# Designing an antibody against mercuric reductase

A methionine on a beta strand gives this site on bacterial mercuric reductase a nonpolar centre, with several glutamates around it. The binder is an antibody Fv, numbered sequentially along each chain. Every structure and outcome here is computed from models of the interface, not measured.

Target sequence: MKTIELHVTGMTCEGCENTVMKAVNELDGVTESMASHVEELTVVSYDTTLTNPEAITAAIEKVGYTVEGPVIKQSPVE

Starting design: VH: QVQLVQSGSEVKKPGASVKVSCKASGYTFTDYLISWVRQAPGQGLEWMGWIDPKKGKTKYGNNLQGRVTVTTDTSTATAYMEVRSLTSDDTAVYYCARNTISLSEDAFGVWGQGTLVTVSS VL: DVVMTQSPLSLPVTLGQPASISCRSSQSLVDSDGSTYVNWFQQRPGQSPRRLIYKVSNRSSGVPDRFSGSGSGTTFTLKISRVEAEDVGIYYCMQFDLFLSTFGQGTKVEIK

In silico complex, binder last:
């Protein structure tokens, strides 16, 4: 199991959060998710043998929201 | 100032339940999760779970097997944690802490003072 | 589940000298994008835990700069550059996962 944070824009309310979570939770291999429109994040716990970040991204985009990718660091924190 | 103030210590017999309160002030209660952590005497910290006060969504740790219920009352900005079917192994200090879904500075940055629950016959 | 293992479990130190605490995870905590979610907490005697470090190396507001965190992969370190009397207490690392967070066993720091 792995947990990933995705930067997701276009959510403006709790209804948008619920739509994203429902779409992501329907993927085989996803066990839990939480979306926040205020923080522009969707956090997903998933089985790496059944799904991957690209499939999760596709599911979110299919319901009309923009994924700007996982939280990615360009250089070391220090 | 952001504060979490917990209810006072309790002494319980095995088989009883306990409900600990955590009153929040200094911030918008529904914008943050409330997490619960316990610490048995002389032992380390054990994560128990959290509640989202806005949606009522909860997540529990694996160790308490359905004996824990967390709730909130948004009108009083208060979170509650109940442990049922107490045993002596549940003797601990119980903490609430403010949390968010992200690993920001706000996650676990504010803790309550702790509530000692003693379970003895 | 991720297990966090601290060493040493007891650390007697001399005032003014450096101290170092290690925390090792049972699995790599660095994913393909380089993200790592390890926090450090201090618990002074009789007090609630206080977060010192988040995301491996970021100091929380109000934490003195003598505290620093580092590490990657499976090994993480908290350093105190010059131990002061107020630094006595138990230090915990934590792997933060919103759906299942886990703490190390703690390291008791005491002045010898």
């Amino acid at each position: 199991m792995k947990t990933i944070e995705l930067h997701v824009t276009g959510m403006t309310c709790e209804g948008c959060e619920n739509t994203v979570m429902k779409a992501v939770n329907e993927l085989d291999g996803v066990t839990e998710s939480m979306a926040s429109h205020v923080e522009e994040l969707t956090v997903v716990s998933y089985d790496t043998t059944l799904t991957n970040p690209e499939a999760i991204t596709a599911a979110i985009e299919k319901v009309g929201y923009t994924v700007e990718g996982p939280v990615i660091k360009q250089s070391p924190v220090e | 100032q952001v504060q979490l103030v917990q209810s006072g210590s309790e002494v319980k017999k095995p088989g009883a339940s306990v409900k600990v309160s955590c009153k929040a002030s200094g911030y918008t209660f529904t914008d943050y999760l409330i997490s619960w952590v316990r610490q048995a005497p002389g032992q380390g910290l054990e994560w128990m779970g959290w509640i989202d006060p806005k949606k009522g969504k909860t997540k529990y740790g694996n160790n308490l097997q359905g004996r824990v219920t967390v709730t909130t009352d948004t009108s009083t900005a208060t979170a509650y944690m109940e442990v049922r079917s107490l045993t002596s192994d549940d003797t601990a200090v119980y903490y609430c802490a403010r949390n968010t879904i992200s690993l920001s500075e706000d996650a676990f940055g504010v803790w309550g003072q702790g509530t000692l629950v003693t379970v003895s016959s | 589940d991720v297990v966090m293992t601290q060493s040493p479990l007891s650390l007697p130190v001399t005032l003014g000298q450096p101290a170092s605490i290690s925390c090792r995870s049972s699995q790599s905590l660095v994913d393909s994008d380089g993200s790592t979610y390890v926090n450090w907490f201090q618990q002074r005697p009789g007090q609630s835990p206080r977060r010192l470090i988040y995301k491996v190396s970021n100091r929380s507001s109000g934490v003195p700069d003598r505290f620093s965190g580092s590490g990657s992969g499976t090994t993480f370190t908290l350093k105190i550059s010059r131990v002061e009397a107020e630094d006595v207490g138990i230090y915990y690392c934590m792997q933060f996962d919103l759906f299942l967070s886990t703490f190390g066993q703690g390291t008791k720091v005491e002045i010898k």

At the start, heavy W50, K57 and I101 and light L98 and F99 surround target M34. Each round makes replacements in the current lead, the best design so far.

## Round 1: heavy D52Y and K54Y, light S35L

Heavy D52 grazes target M34, heavy K54 rests against target E14, and light S35 has no steady contact. What do two tyrosines and a leucine do?

Prediction: The set is computed to be unfavorable and is dropped. No reliable pose emerges, so contacts cannot explain why.

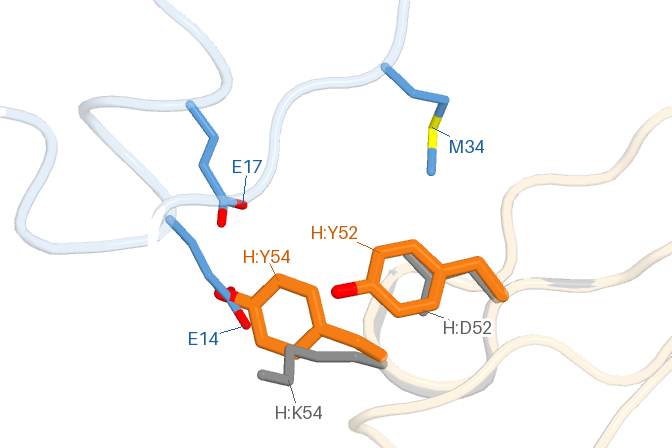
Heavy K54Y and D52Y are overlaid on the earlier pose, with old side chains gray, new ones orange, and target E14, E17 and M34 blue. Here and below, any dashes link polar atoms that lie close in one sampled model; the text goes by what most predictions agree on, which may be fewer bonds.

## Round 2: heavy D31N, light S35G and Y37S

Heavy D31 and light S35 lack steady contacts, while light Y37 brushes target E5 and V71. How does removing charge and bulk play out?

Prediction: These replacements are expected to enhance affinity greatly and are kept. The pose shifts, light G35 forms a backbone-to-backbone hydrogen bond with target T3, and light D31 and D33 gain salt bridges to target K2. Glycine may let the backbones approach, though its contribution is not isolated.

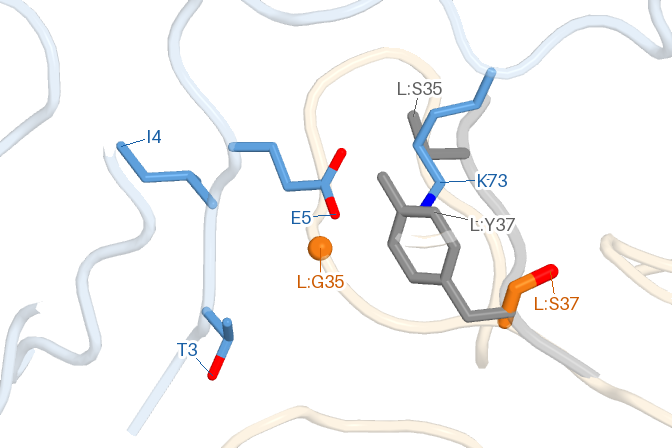
Light S35G and Y37S appear near target T3, E5 and K73, with the old binder overlaid on the new pose.

## Round 3: light G35T, L98M and F99I

Light G35 bonds to target T3, light L98 touches target M34 and V43, and light F99 spreads over all three and their neighbors. What happens when their shapes change?

Prediction: The combination is predicted to be severely damaging and is discarded. The model cannot place it confidently, so losing the glycine or the aromatic ring is only a possible cause.

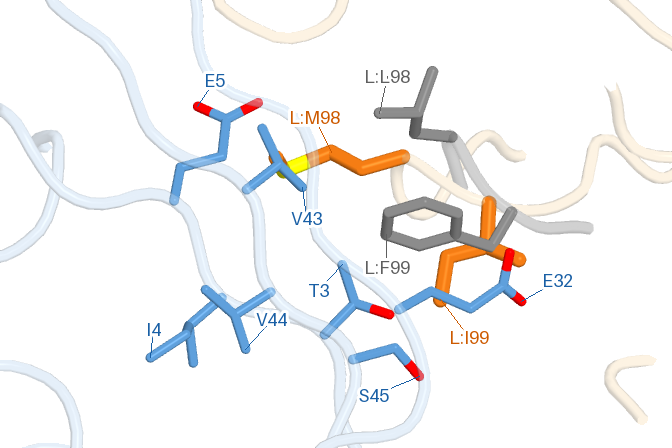
Light F99I and L98M are overlaid on the earlier pose beside target T3, E32, V43 and S45.

## Round 4: heavy K55Q

Heavy K55 forms a salt bridge with target E17, touches target M21 and bonds to the backbone of target A35. How does a neutral amide compare?

Prediction: Glutamine is computed to be favorable and joins the current lead. It hydrogen-bonds to target E17 and lies against target E14, while other heavy residues gain contacts with target H37, V38 and E39. These gains may outweigh the lost salt bridge.

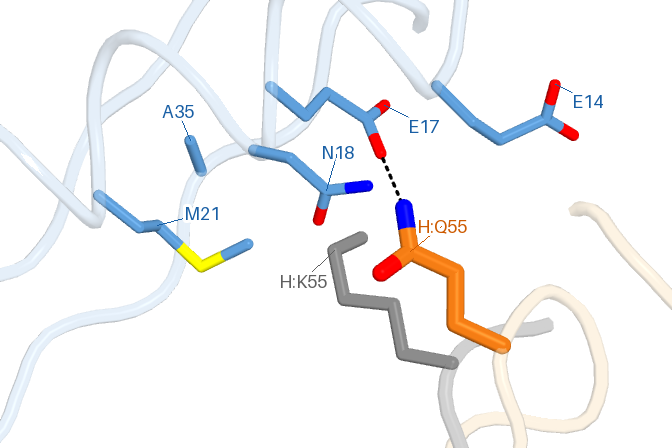
Heavy K55Q is shown with target E14, E17, M21 and A35.

## Round 5: heavy Y27R, N31P and S104P

Of these, only heavy N31 has a steady partner, target V38. What follows from an arginine and two prolines?

Prediction: Affinity is expected to be sharply reduced, and the current lead stands. There is no dependable pose to interpret, although prolines could distort the binding loops.

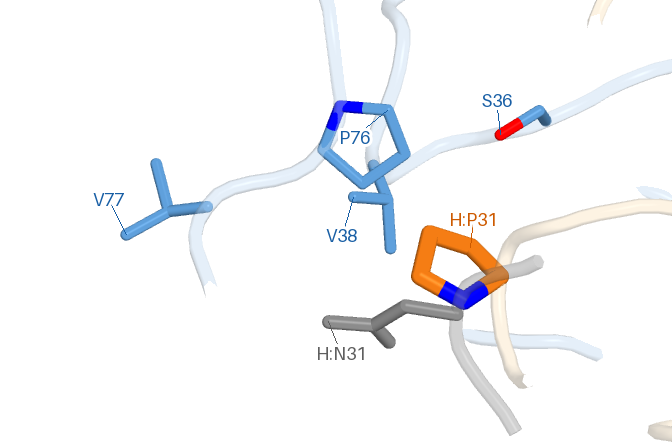
Heavy N31P is overlaid on the earlier pose near target S36, V38 and P76.

## Round 6: heavy L103A, light V30D

Heavy L103 lies against target E5 and makes a backbone hydrogen bond to it, while light V30 has no lasting contact. What does replacing both nonpolar side chains do?

Prediction: The pair is predicted to be advantageous and is carried forward. Heavy A103 keeps the hydrogen bond, and light D33 gains a backbone-to-backbone bond with target E5. Less bulk beside this glutamate may admit the light loop, but either replacement could be responsible.

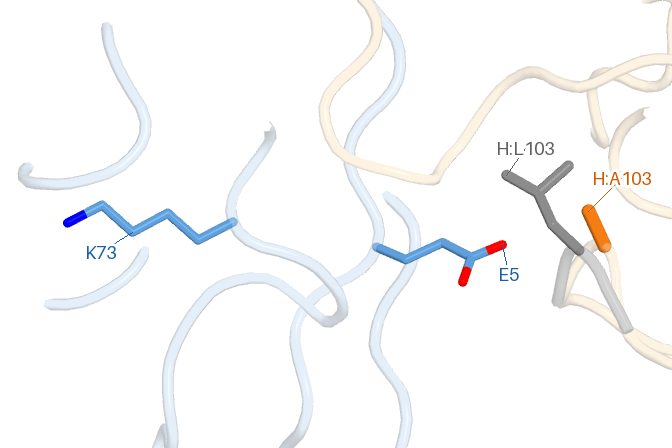
Heavy L103A is shown with target E5 and K73.

## Round 7: heavy D52S, K54S and Q55N

Heavy D52 touches target M34, heavy K54 forms a salt bridge with target E17, and heavy Q55 contacts target E14 and E17. How do smaller polar residues fare?

Prediction: Together they are expected to enhance affinity and are retained. Heavy S54 and N55 both hydrogen-bond to target E17, and heavy N55 meets target M21, although heavy K57 loses its bond to target S33. Short donors may fit well together against this helix.

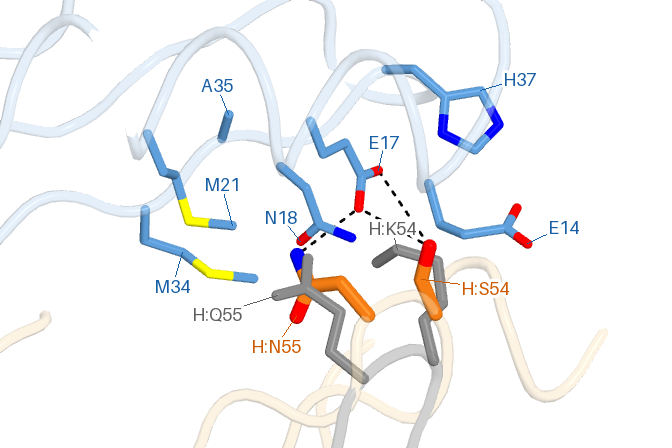
Heavy Q55N and K54S appear with target E14, E17, M21 and M34.

## Round 8: heavy L33S and K57H, light D31L

Heavy K57 rests on target M34, heavy L33 skims it, and light D31 now has no steady partner. What comes of changing all three?

Prediction: The result is computed to be strongly unfavorable and is set aside. Heavy H57 adds contact with target M21, but the hydrogen bonds from light D33 to target Y46 and light G35 to target T3 disappear. Disturbing that light loop may be the larger cost.

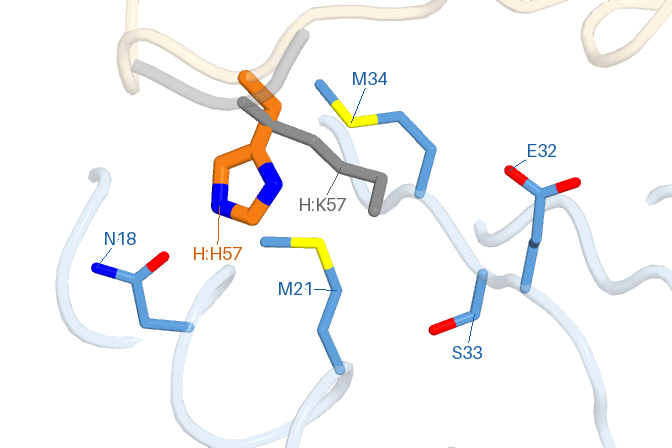
Heavy K57H is shown with target M21, E32 and M34.

## Round 9: heavy S52L and N55K, light G35S

Heavy S52 grazes target M34, heavy N55 contacts target E17 and M21, and light G35 bonds to target T3. What if each grows?

Prediction: The trio is predicted to be highly damaging and is dropped. Heavy L52 settles against target M34 and heavy K55 pairs with target E17, but heavy S54 loses its bond there. Light S35 touches target I4 and E5 instead of bonding to target T3. Lost hydrogen bonds may outweigh the added packing.

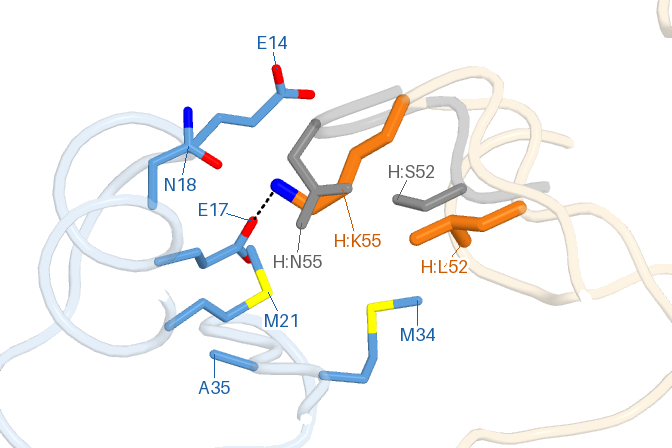
Heavy N55K and S52L appear with target E17, M21 and M34.

## Round 10: heavy I101L, light V56I and L98R

Heavy I101 nestles among target M34, A35, S36, E39, L41 and V43. Light L98 shares target M34 and V43, while light V56 has no steady contact. What do two subtle swaps and a new charge bring?

Prediction: They are expected to reduce affinity substantially and are not kept. Heavy L101 misses target A35 and S36. Light R98 leaves target M34 for a salt bridge with target E5, which loses its bond to heavy A103. Poorer packing at the centre probably contributes.

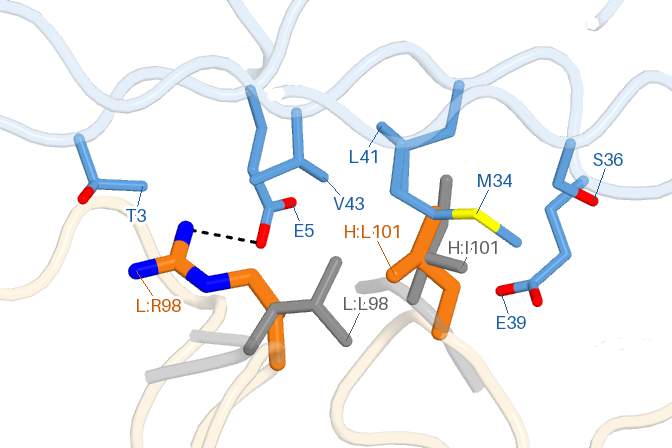
Heavy I101L and light L98R are shown with target E5, M34, S36 and V43.

## Round 11: light D33E and S37T

Light D33 forms a salt bridge with target K2, touches target I4 and hydrogen-bonds to target E5 and Y46. Light S37 brushes target K73. How do their close relatives compare?

Prediction: Both together are predicted to be tolerated, with no clear gain, so the current lead stays. Light E33 keeps everything except the salt bridge, suggesting that this charge pair is dispensable.

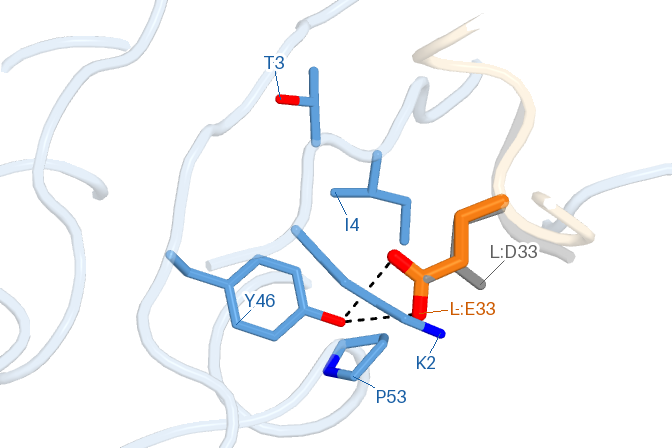
Light D33E appears with target K2, I4 and Y46.

## Round 12: heavy N55K and S102L

Heavy N55 hydrogen-bonds to target E17, and heavy S102 to target E39. What happens with lysine and leucine?

Prediction: This pair is computed to be very unfavorable and is discarded. Heavy K55 forms a salt bridge with target E17, which loses heavy S54. Heavy L102 touches target L41, and both it and heavy T100 lose hold of target E39. Either disrupted polar patch could account for the decline.

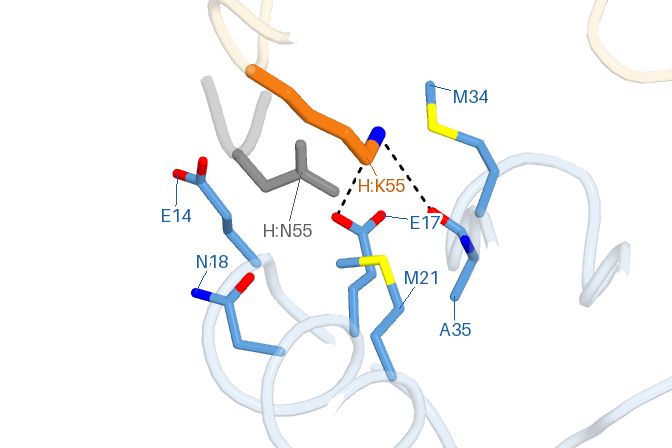
Heavy N55K is shown with target E17, M34 and A35.

## Round 13: heavy N55K

Heavy N55 shares target E17 with heavy S54 and touches target M21. What does lysine do alone?

Prediction: It is expected to reduce affinity, so asparagine stays. Lysine gains a salt bridge to target E17 and a bond to the backbone of target A35, but heavy S54 again loses its hydrogen bond. Together with round 4, this suggests that an amide here better accommodates neighboring contacts.

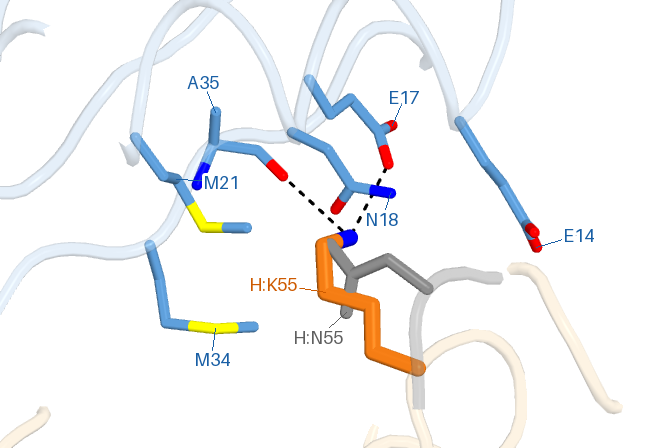
Heavy N55K appears beside target E17, M21, M34 and A35.

## Round 14: light S32Q

Light S32 has no steady contact with the target. What does a longer polar side chain do?

Prediction: The replacement is computed to be about neutral and is not adopted. Light Q32 only grazes target K2, probably too lightly to matter.

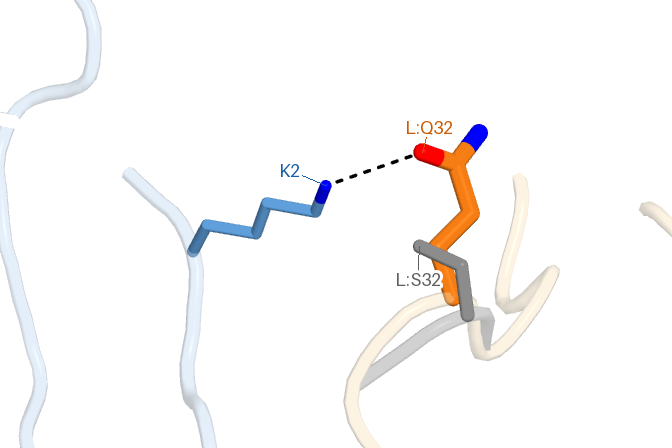
Light S32Q is shown with target K2.

## Round 15: heavy T100Y, light D33G and L98V

Heavy T100 touches target E39, light D33 engages target K2, I4, E5 and Y46, and light L98 covers target M34 and V43. What if the first grows and the others shrink?

Prediction: The set is predicted to be severely damaging and is rejected. In a shifted pose, heavy Y100 bonds to target E39, but light G33 keeps only its backbone bond and light V98 scarcely reaches target V43. Heavy S54 and N55 also release target E17, so the cost probably spans the interface.

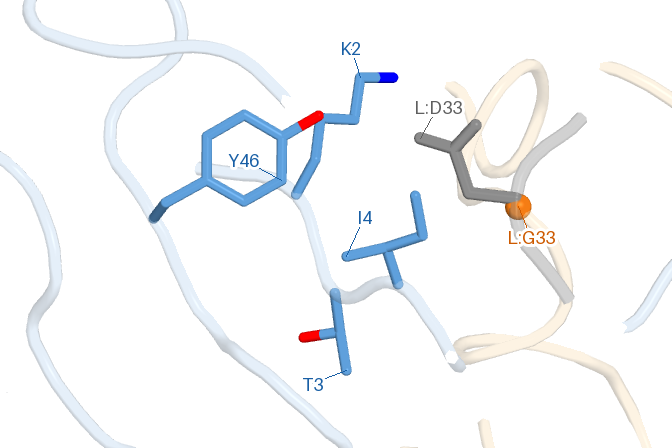
Light D33G appears with target K2, I4 and Y46.

## The final design

The round 7 design is the overall best, with predicted affinity far above the start. It carries heavy D31N, D52S, K54S, K55N and L103A, and light V30D, S35G and Y37S.

Final sequence: VH: QVQLVQSGSEVKKPGASVKVSCKASGYTFTNYLISWVRQAPGQGLEWMGWISPSNGKTKYGNNLQGRVTVTTDTSTATAYMEVRSLTSDDTAVYYCARNTISASEDAFGVWGQGTLVTVSS VL: DVVMTQSPLSLPVTLGQPASISCRSSQSLDDSDGGTSVNWFQQRPGQSPRRLIYKVSNRSSGVPDRFSGSGSGTTFTLKISRVEAEDVGIYYCMQFDLFLSTFGQGTKVEIK

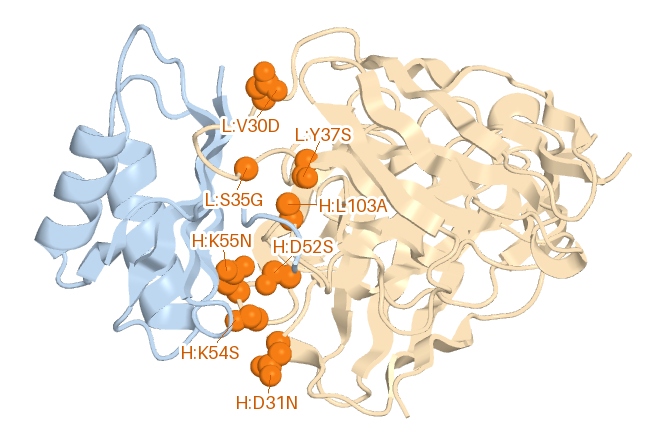
The final complex shows the target in pale blue and the binder in pale orange, with side chains that differ from the start as orange spheres.

## What this target wants

The predictions favor a nonpolar cluster of heavy W50 and I101 and light L98 and F99 around target M34. Beside it, they favor short, neutral hydrogen-bond donors: heavy S54 and N55 for target E17, and heavy S102 for target E39. Heavy K59 keeps a salt bridge with target E32, though no round tests it.

Along target T3 to E5, the favored design relies on backbone hydrogen bonds, with glycine at light 35 and alanine at heavy 103. Aspartate or glutamate at light 33 also reaches target Y46.

The clearest thing to avoid is lysine at heavy 55, despite its salt bridge. The predictions also disfavor reshaping the nonpolar cluster, enlarging light G35 and adding prolines to the heavy loops, although those warnings rest on combined replacements.